Designing a minibinder against a glycosyltransferase-like domain

The target is a glycosyltransferase subfamily 4-like N-terminal domain-containing protein from Pseudomonadota, possibly a single domain of it.

Target sequence: MRLALVRQRYSAYGGAERFIERALGALGGQGVAVTVLAREWIGDPGGLVRCDPFYVGRLWRDWGFARAVCREIARRPFDLVQSHERIDCCDIYRAGDGVHAQWLENRRAALGPLRRFGLALNPYHRYVLAAERRVFASPRLRAVICNSRMVRDEIRARSSSTTASIPRRFIRGCARRIARR

Starting binder, 63 residues: RRRRRDADEDDEDEEVIQWLRALIYVLEEKLRRNANRKDSRAQQRFMRRVIRVLRKAIRKFLQ

Folding the sequences together gives this model.
């Protein structure tokens, strides 16, 4: 079984990343090959494929990474691809930053007309919205990890109100963990 | 109230737990779809072992 984990930056100094490294080691002992696709890491995650194309600014950074990663995934088929980034070549997407379309709606409500116009023209926000739409519309997408019940409900509401493919799979158990903290 | 952590640290912990639970969910779904297939019994046993390892890892993290 070949798994891919996609994240732009990976650091062993984070408590979460150290736990991932231990879990990857345990999986390796069971014959599960895990590949990390990232720009940069601190530590040794094992099984790294470096995807660090040149960039200037956030738009080029995110677009270039997404393009490089999906190219690698097309060249090296995996059984499952989990991504923390908005890419349309993954099976599992973690909505860690929530739904960007909802964030923009909330921000627009707090702004005057001139600033709303400037927000609408922001090329980075336009890119993120387009990438997010492609992720949720992707036929490859099997599951979305929601970091809160609010994010899950936002994704469901937007999926129900469009003509589009409804994400068939939400990880409900993951959302319940947040409510207990 | 439970043990307090920084907001960034709590987000990282939840992220990893969610990742492992998502993997368990997808493996369990594959097992359900293939439950009656006799030619995949070795794969089914393998996936059950992987699920057990992942559940153990989550328990250790939560301790």
């Amino acid at each position: 079984m070949r798994l891919a984990l996609v994240r732009q930056r990976y650091s062993a100094y984070g408590g979460a990343e150290r736990f991932i490294e231990r879990a990857l080691g345990a999986l390796g002992g069971q014959g599960v090959a895990v590949t990390v696709l990232a720009r940069e890491w601190i530590g040794d995650p094992g099984g790294l494929v470096r995807c660090d194309p040149f960039y200037v600014g956030r738009l080029w950074r995110d677009w270039g990474f997404a393009r490089a990663v999906c190219r690698e995934i097309a060249r090296r088929p995996f059984d499952l691809v989990q991504s923390h980034e908005r890419i349309d070549c993954c099976d599992i997407y973690r909505a860690g930053d929530g739904v960007h379309a909802q964030w923009l709606e909330n921000r627009r409500a707090a702004l005057g007309p001139l600033r709303r116009f400037g927000l609408a023209l922001n090329p980075y926000h336009r890119y993120v919205l387009a990438a997010e739409r492609r992720v949720f519309a992707s036929p490859r997408l099997r599951a979305v990890i929601c970091n809160s019940r609010m994010v899950r409900d936002e994704i469901r509401a937007r999926s129900s109100s469009t003509t589009a493919s409804i994400p068939r799979r939400f990880i409900r158990g993951c959302a319940r963990r947040i409510a207990r903290r | 109230r439970r043990r307090r952590r920084d907001a960034d640290e709590d987000d990282e912990d939840e992220e990893v737990i969610q990742w492992l639970r998502a993997l368990i969910y997808v493996l369990e779904e594959k097992l359900r779809r293939n439950a009656n297939r006799k030619d995949s019994r070795a794969q089914q046993r393998f996936m059950r072992r992987v699920i057990r390892v992942l559940r153990k890892a989550i328990r250790k993290f939560l301790q």

The target's site combines a helical surface (A16, F19, I20, L27) with strands bearing hydrophobic M1, L80, I92 and I145 alongside polar Q82 and R94. Target loops add R142, C174 and R177. The binder meets this site with two helices. All structures and binding outcomes here come from a computer model, and none is measured experimentally.

Each design is made from, and compared with, the best design so far. Only changes that improve predicted binding carry forward.

1. What does E29A do in the binder's first helix? Prediction: binding is about unchanged. Both glutamate and alanine only graze target R169, so there seems to be little to lose in this pose.

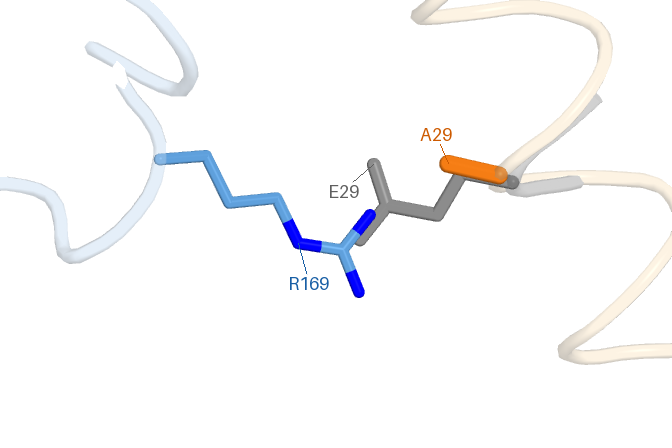
E29A beside target R169, with the old side chain gray, the new one orange and target residues blue. In every panel, a dashed line is a polar contact in that particular model; the discussion ignores those that don't recur across predictions.

2. How does Q18A, in the same helix, fare? Prediction: the effect is roughly neutral. Glutamine rests against target I145 and C174. The alanine design cannot be placed reliably, so its contacts offer no explanation.

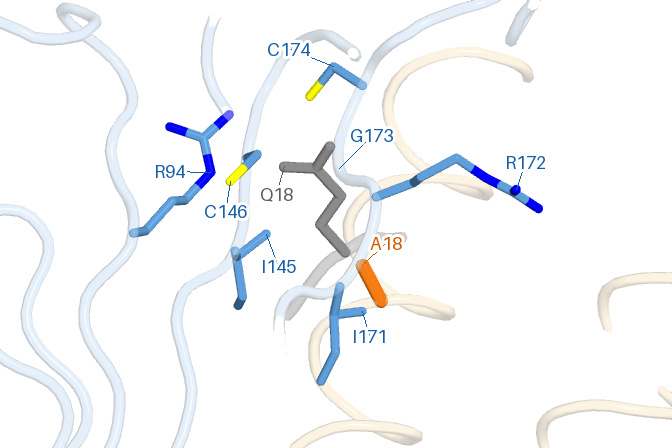
Q18A near target I145, I171, R172 and C174.

3. What about E14H, a turn earlier? Prediction: binding stays much the same. Glutamate lies against target R177, whereas histidine finds no lasting partner. The binder shifts, with its W19 reaching target R7 and its A22 leaving target I92, perhaps an even trade.

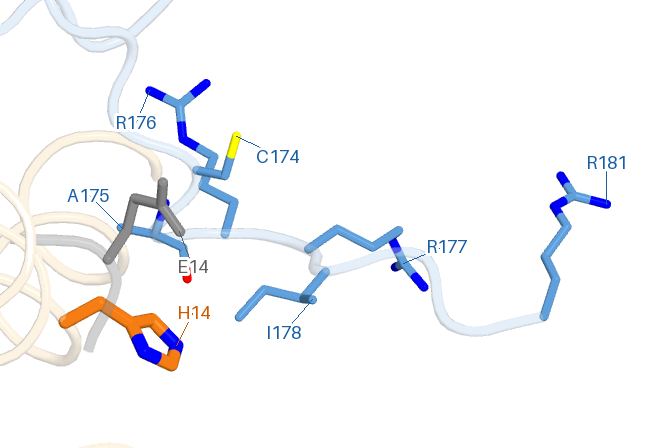
E14H with target C174, A175, R177 and I178.

4. What follows from W19Q in the first helix? Prediction: binding is greatly improved, and the change is kept. Tryptophan contacts target L5, I20, L24 and Q82, hydrogen bonding to Q82. Glutamine preserves that bond and sits against target Q82 and I145.

The binder also moves: its Q18 gains target I171 and R172, its L27 gains target L80, and its E15 leaves target R7 and H84. Plausibly, the smaller side chain satisfies polar Q82 while letting the helix settle against the strands.

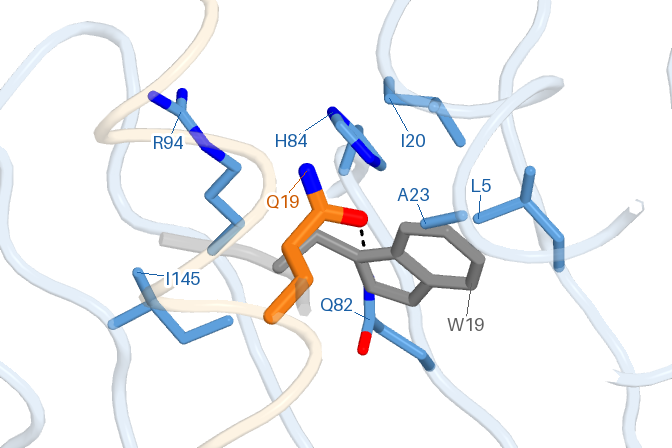
W19Q among target L5, I20, Q82 and I145.

5. Does D11L, early in the first helix, matter? Prediction: it makes little difference. Aspartate just brushes target I178 and leucine holds no stable contact, so the added hydrophobic surface apparently goes unused.

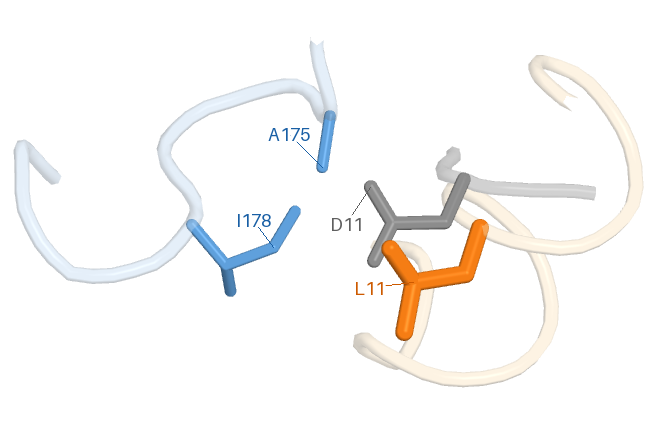
D11L near target A175 and I178.

6. What is the effect of nearby D13T? Prediction: this is a poorer binder. Aspartate has no consistent partner, and threonine only skims target R22. Binder Q18 loses target I171, and binder Q19 loses its packing against target Q82. Threonine may give up a useful charge for little in return, though the local contacts do not settle this.

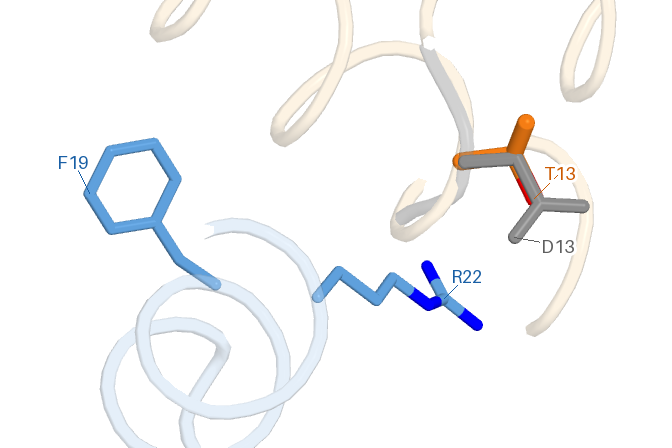
D13T beside target F19 and R22.

7. How does the first helix take A22E+E29K? Prediction: binding is greatly reduced. Binder A22 nestles against target I92 and I145, and binder E29 now forms a salt bridge with target R142. The new design has no reliable pose. Crowding a charge between isoleucines and facing arginine with lysine could both hurt, but their effects cannot be separated.

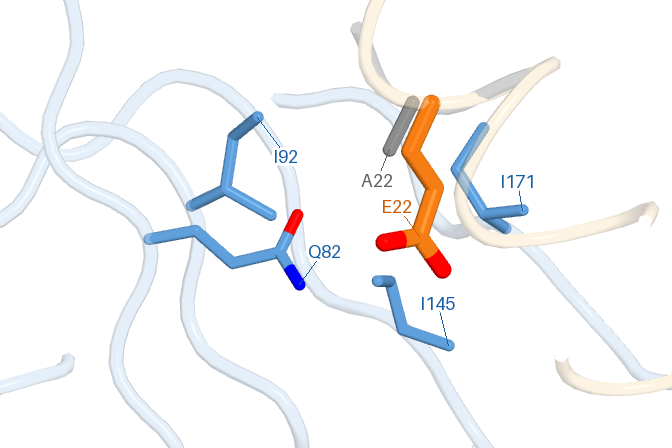
A22E laid onto the earlier design's pose, with target Q82, I92, I145 and I171.

8. What does F46Q do in the second helix? Prediction: binding is essentially unchanged. Phenylalanine covers target M1 and G31, while glutamine hydrogen bonds to the backbone of target Q30 and G31. Binder M47 also picks up target M1. These contacts may compensate for the missing ring.

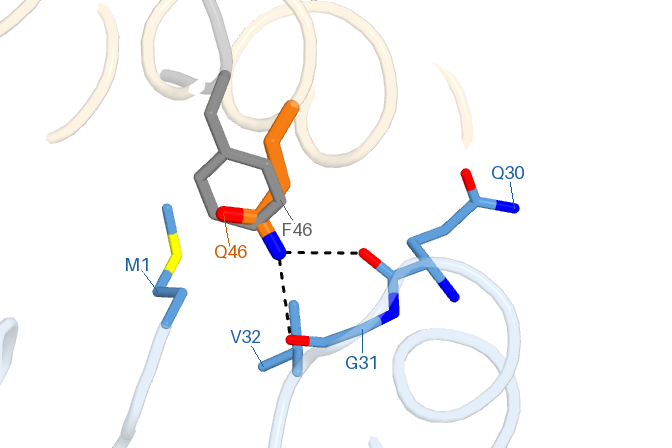
F46Q with target M1, Q30, G31 and V32.

9. And L23A, back in the first helix? Prediction: neither a better nor a poorer binder. Leucine only lightly touches target L80, Q82 and I92, and alanine still grazes L80 and I92. Bulk here appears dispensable.

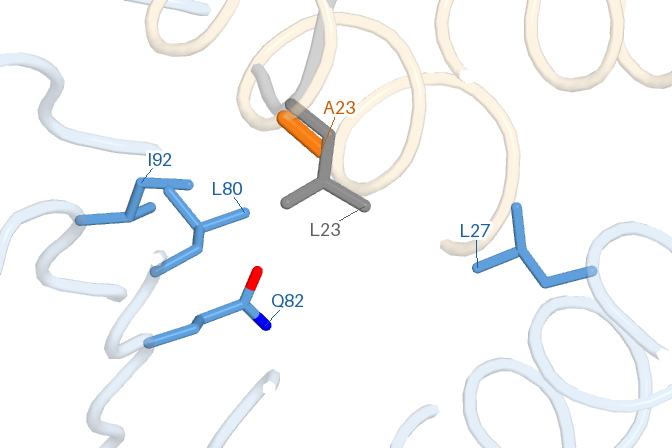
L23A facing target L27, L80, Q82 and I92.

10. What happens with E14A? Prediction: the effect is negative. In the current pose, glutamate lies along target G173 and C174. Alanine meets target A175 instead, and binder Q18 loses its packing with target I171 and R172. A longer side chain may help seat the helix against this loop, although the tolerated histidine of design 3 belongs to an earlier background.

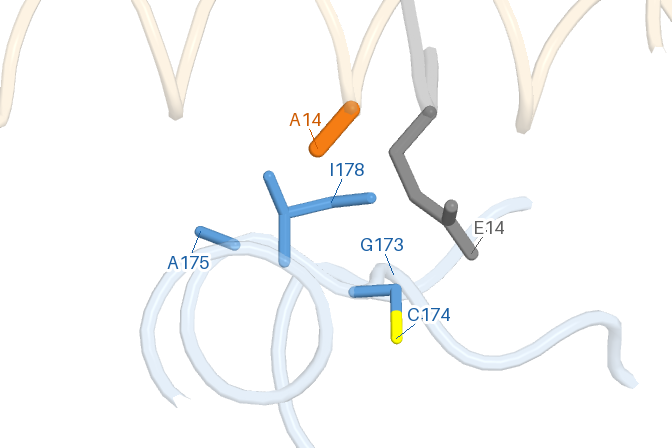
E14A beside target G173, C174 and A175.

11. What comes of the first-helix charge reversal E12K? Prediction: binding remains about the same. Glutamate scarcely reaches target G15, whereas lysine hydrogen bonds to the backbone of target Y13 and leans on target R18. Placing two positive charges together, or losing binder Q18's contact with target I171, may cancel the gain.

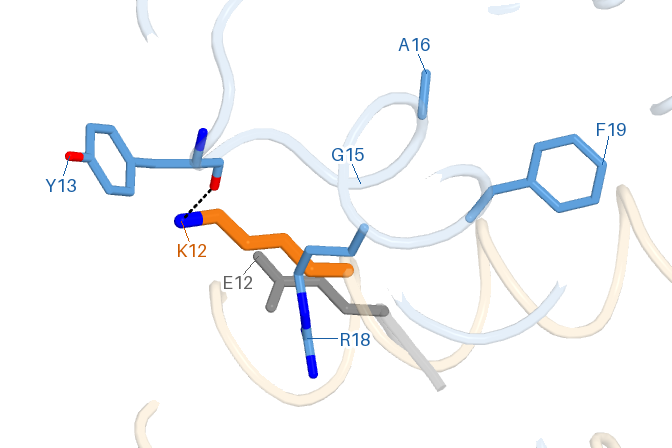
E12K near target Y13, G15 and R18.

12. How about the opposite reversal, R33E, farther along that helix? Prediction: the effect is neutral. Arginine sits near the like charge of target R142, and glutamate turns this into a salt bridge. That suits the local chemistry, but may be offset as binder Q18 loses target I171 and binder Q19 loses target I145.

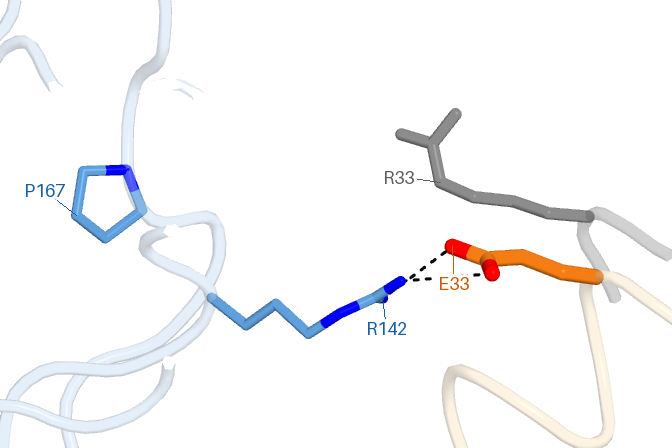
R33E with target R142 and P167.

13. What does E29A+V50P, one change per helix, do? Prediction: this is a far poorer binder. Alanine drops the salt bridge to target R142. Valine brushes target M1, L27 and V32, and proline presses on M1 and V32, but proline lacks the backbone hydrogen that helps hold a helix together. Either change could be responsible, since the neutral E29A of design 1 had no salt bridge to lose.

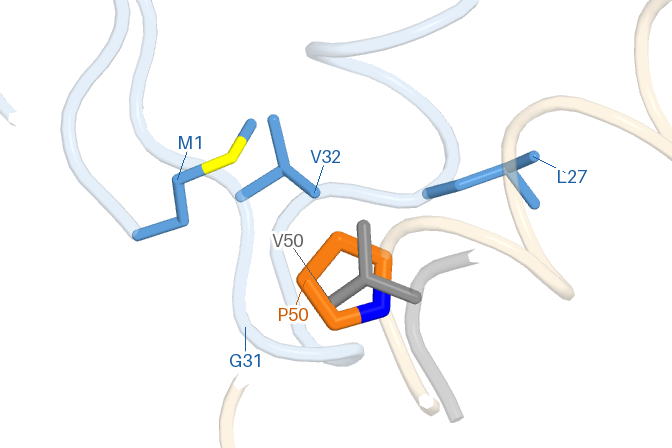
V50P among target M1, L27, G31 and V32.

14. How does D13I fare in the first helix? Prediction: binding is improved, so D13I joins W19Q in the best design so far. Where aspartate has no steady partner, isoleucine lies against target F19. Binder E9 also gains target F19, and binder E15 and V16 gain target A16. Covering the aromatic ring probably helps. Threonine, similarly branched but polar, does not make that contact.

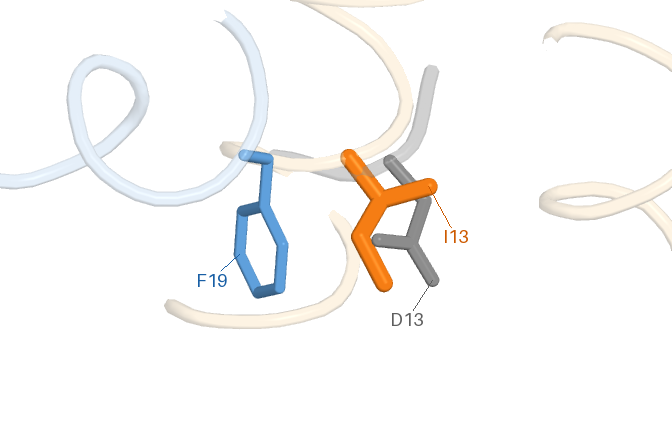
D13I beside target F19.

15. What if I13V shortens that side chain? Prediction: binding is about unchanged. Valine still reaches target F19, suggesting that either hydrophobic residue is large enough. Isoleucine stays.

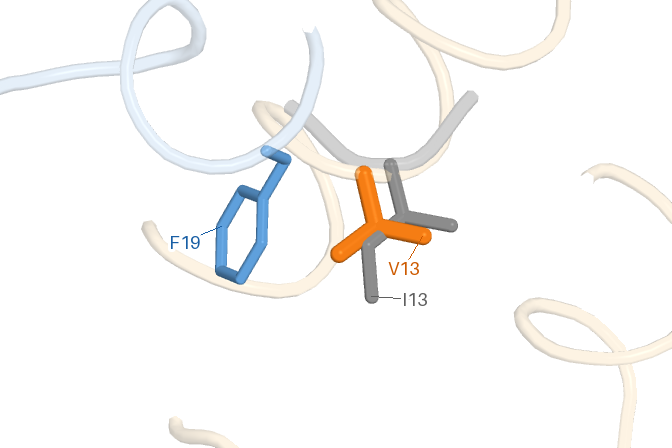
I13V beside target F19.

16. What does Q18A+F46H do across the two helices? Prediction: this is a better binder, and both changes are kept. Alanine gives up glutamine's packing and backbone hydrogen bond with target R172, leaving only light contacts. Histidine retains phenylalanine's contacts with target M1 and G31 and adds a hydrogen bond to the backbone of target Q30.

Elsewhere, binder D11 meets target C174, and binder E15 hydrogen bonds to that residue's backbone. Histidine's dual role could help, as could the room alanine leaves, but neither change is tried alone on this background.

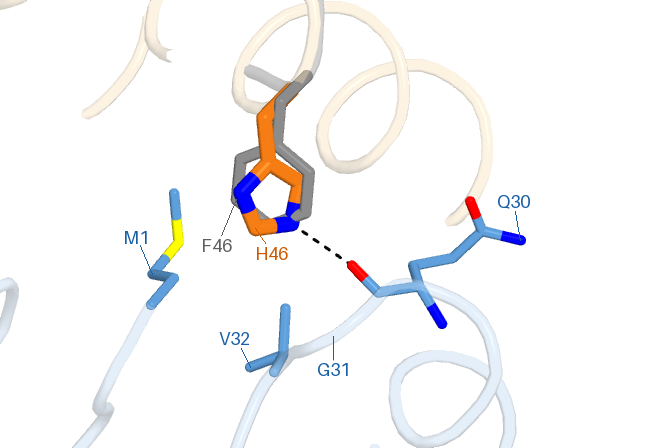
F46H with target M1, Q30, G31 and V32.

The best design overall is design 16, which carries D13I+Q18A+W19Q+F46H. It is predicted to bind far better than the start, with a confidently modelled interface.

Final sequence: RRRRRDADEDDEIEEVIAQLRALIYVLEEKLRRNANRKDSRAQQRHMRRVIRVLRKAIRKFLQ

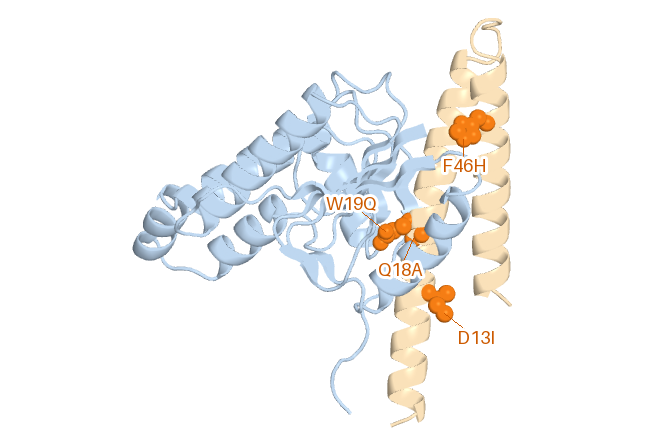
The final complex, with the target pale blue, the binder pale orange and side chains that differ from the start as orange spheres.

What does this target want from a binder? The predictions favor a first helix with glutamine rather than tryptophan at position 19, hydrogen bonding to target Q82. Hydrophobic side chains flank it: isoleucine or valine at 13 covers target F19, binder V16 and L20 meet target I20, and binder A22, V26 and L27 lie across target I145, I92 and L80. Acidic residues pair with the target's arginines, binder D8 and D11 with R177, E15 with R94, and E29 with R142.

On the second helix, binder M47, V50, V53 and L54 cover the patch around target M1 and L27. Binder position 46 accepts either a ring or a side chain that hydrogen bonds to the target's backbone. Histidine offers both, and is favored together with alanine at 18.

The predictions argue against threonine at binder position 13, alanine at 14, and the pairs A22E+E29K and E29A+V50P. The cautious reading is to keep position 22 small and nonpolar, position 29 acidic, and proline out of the second helix.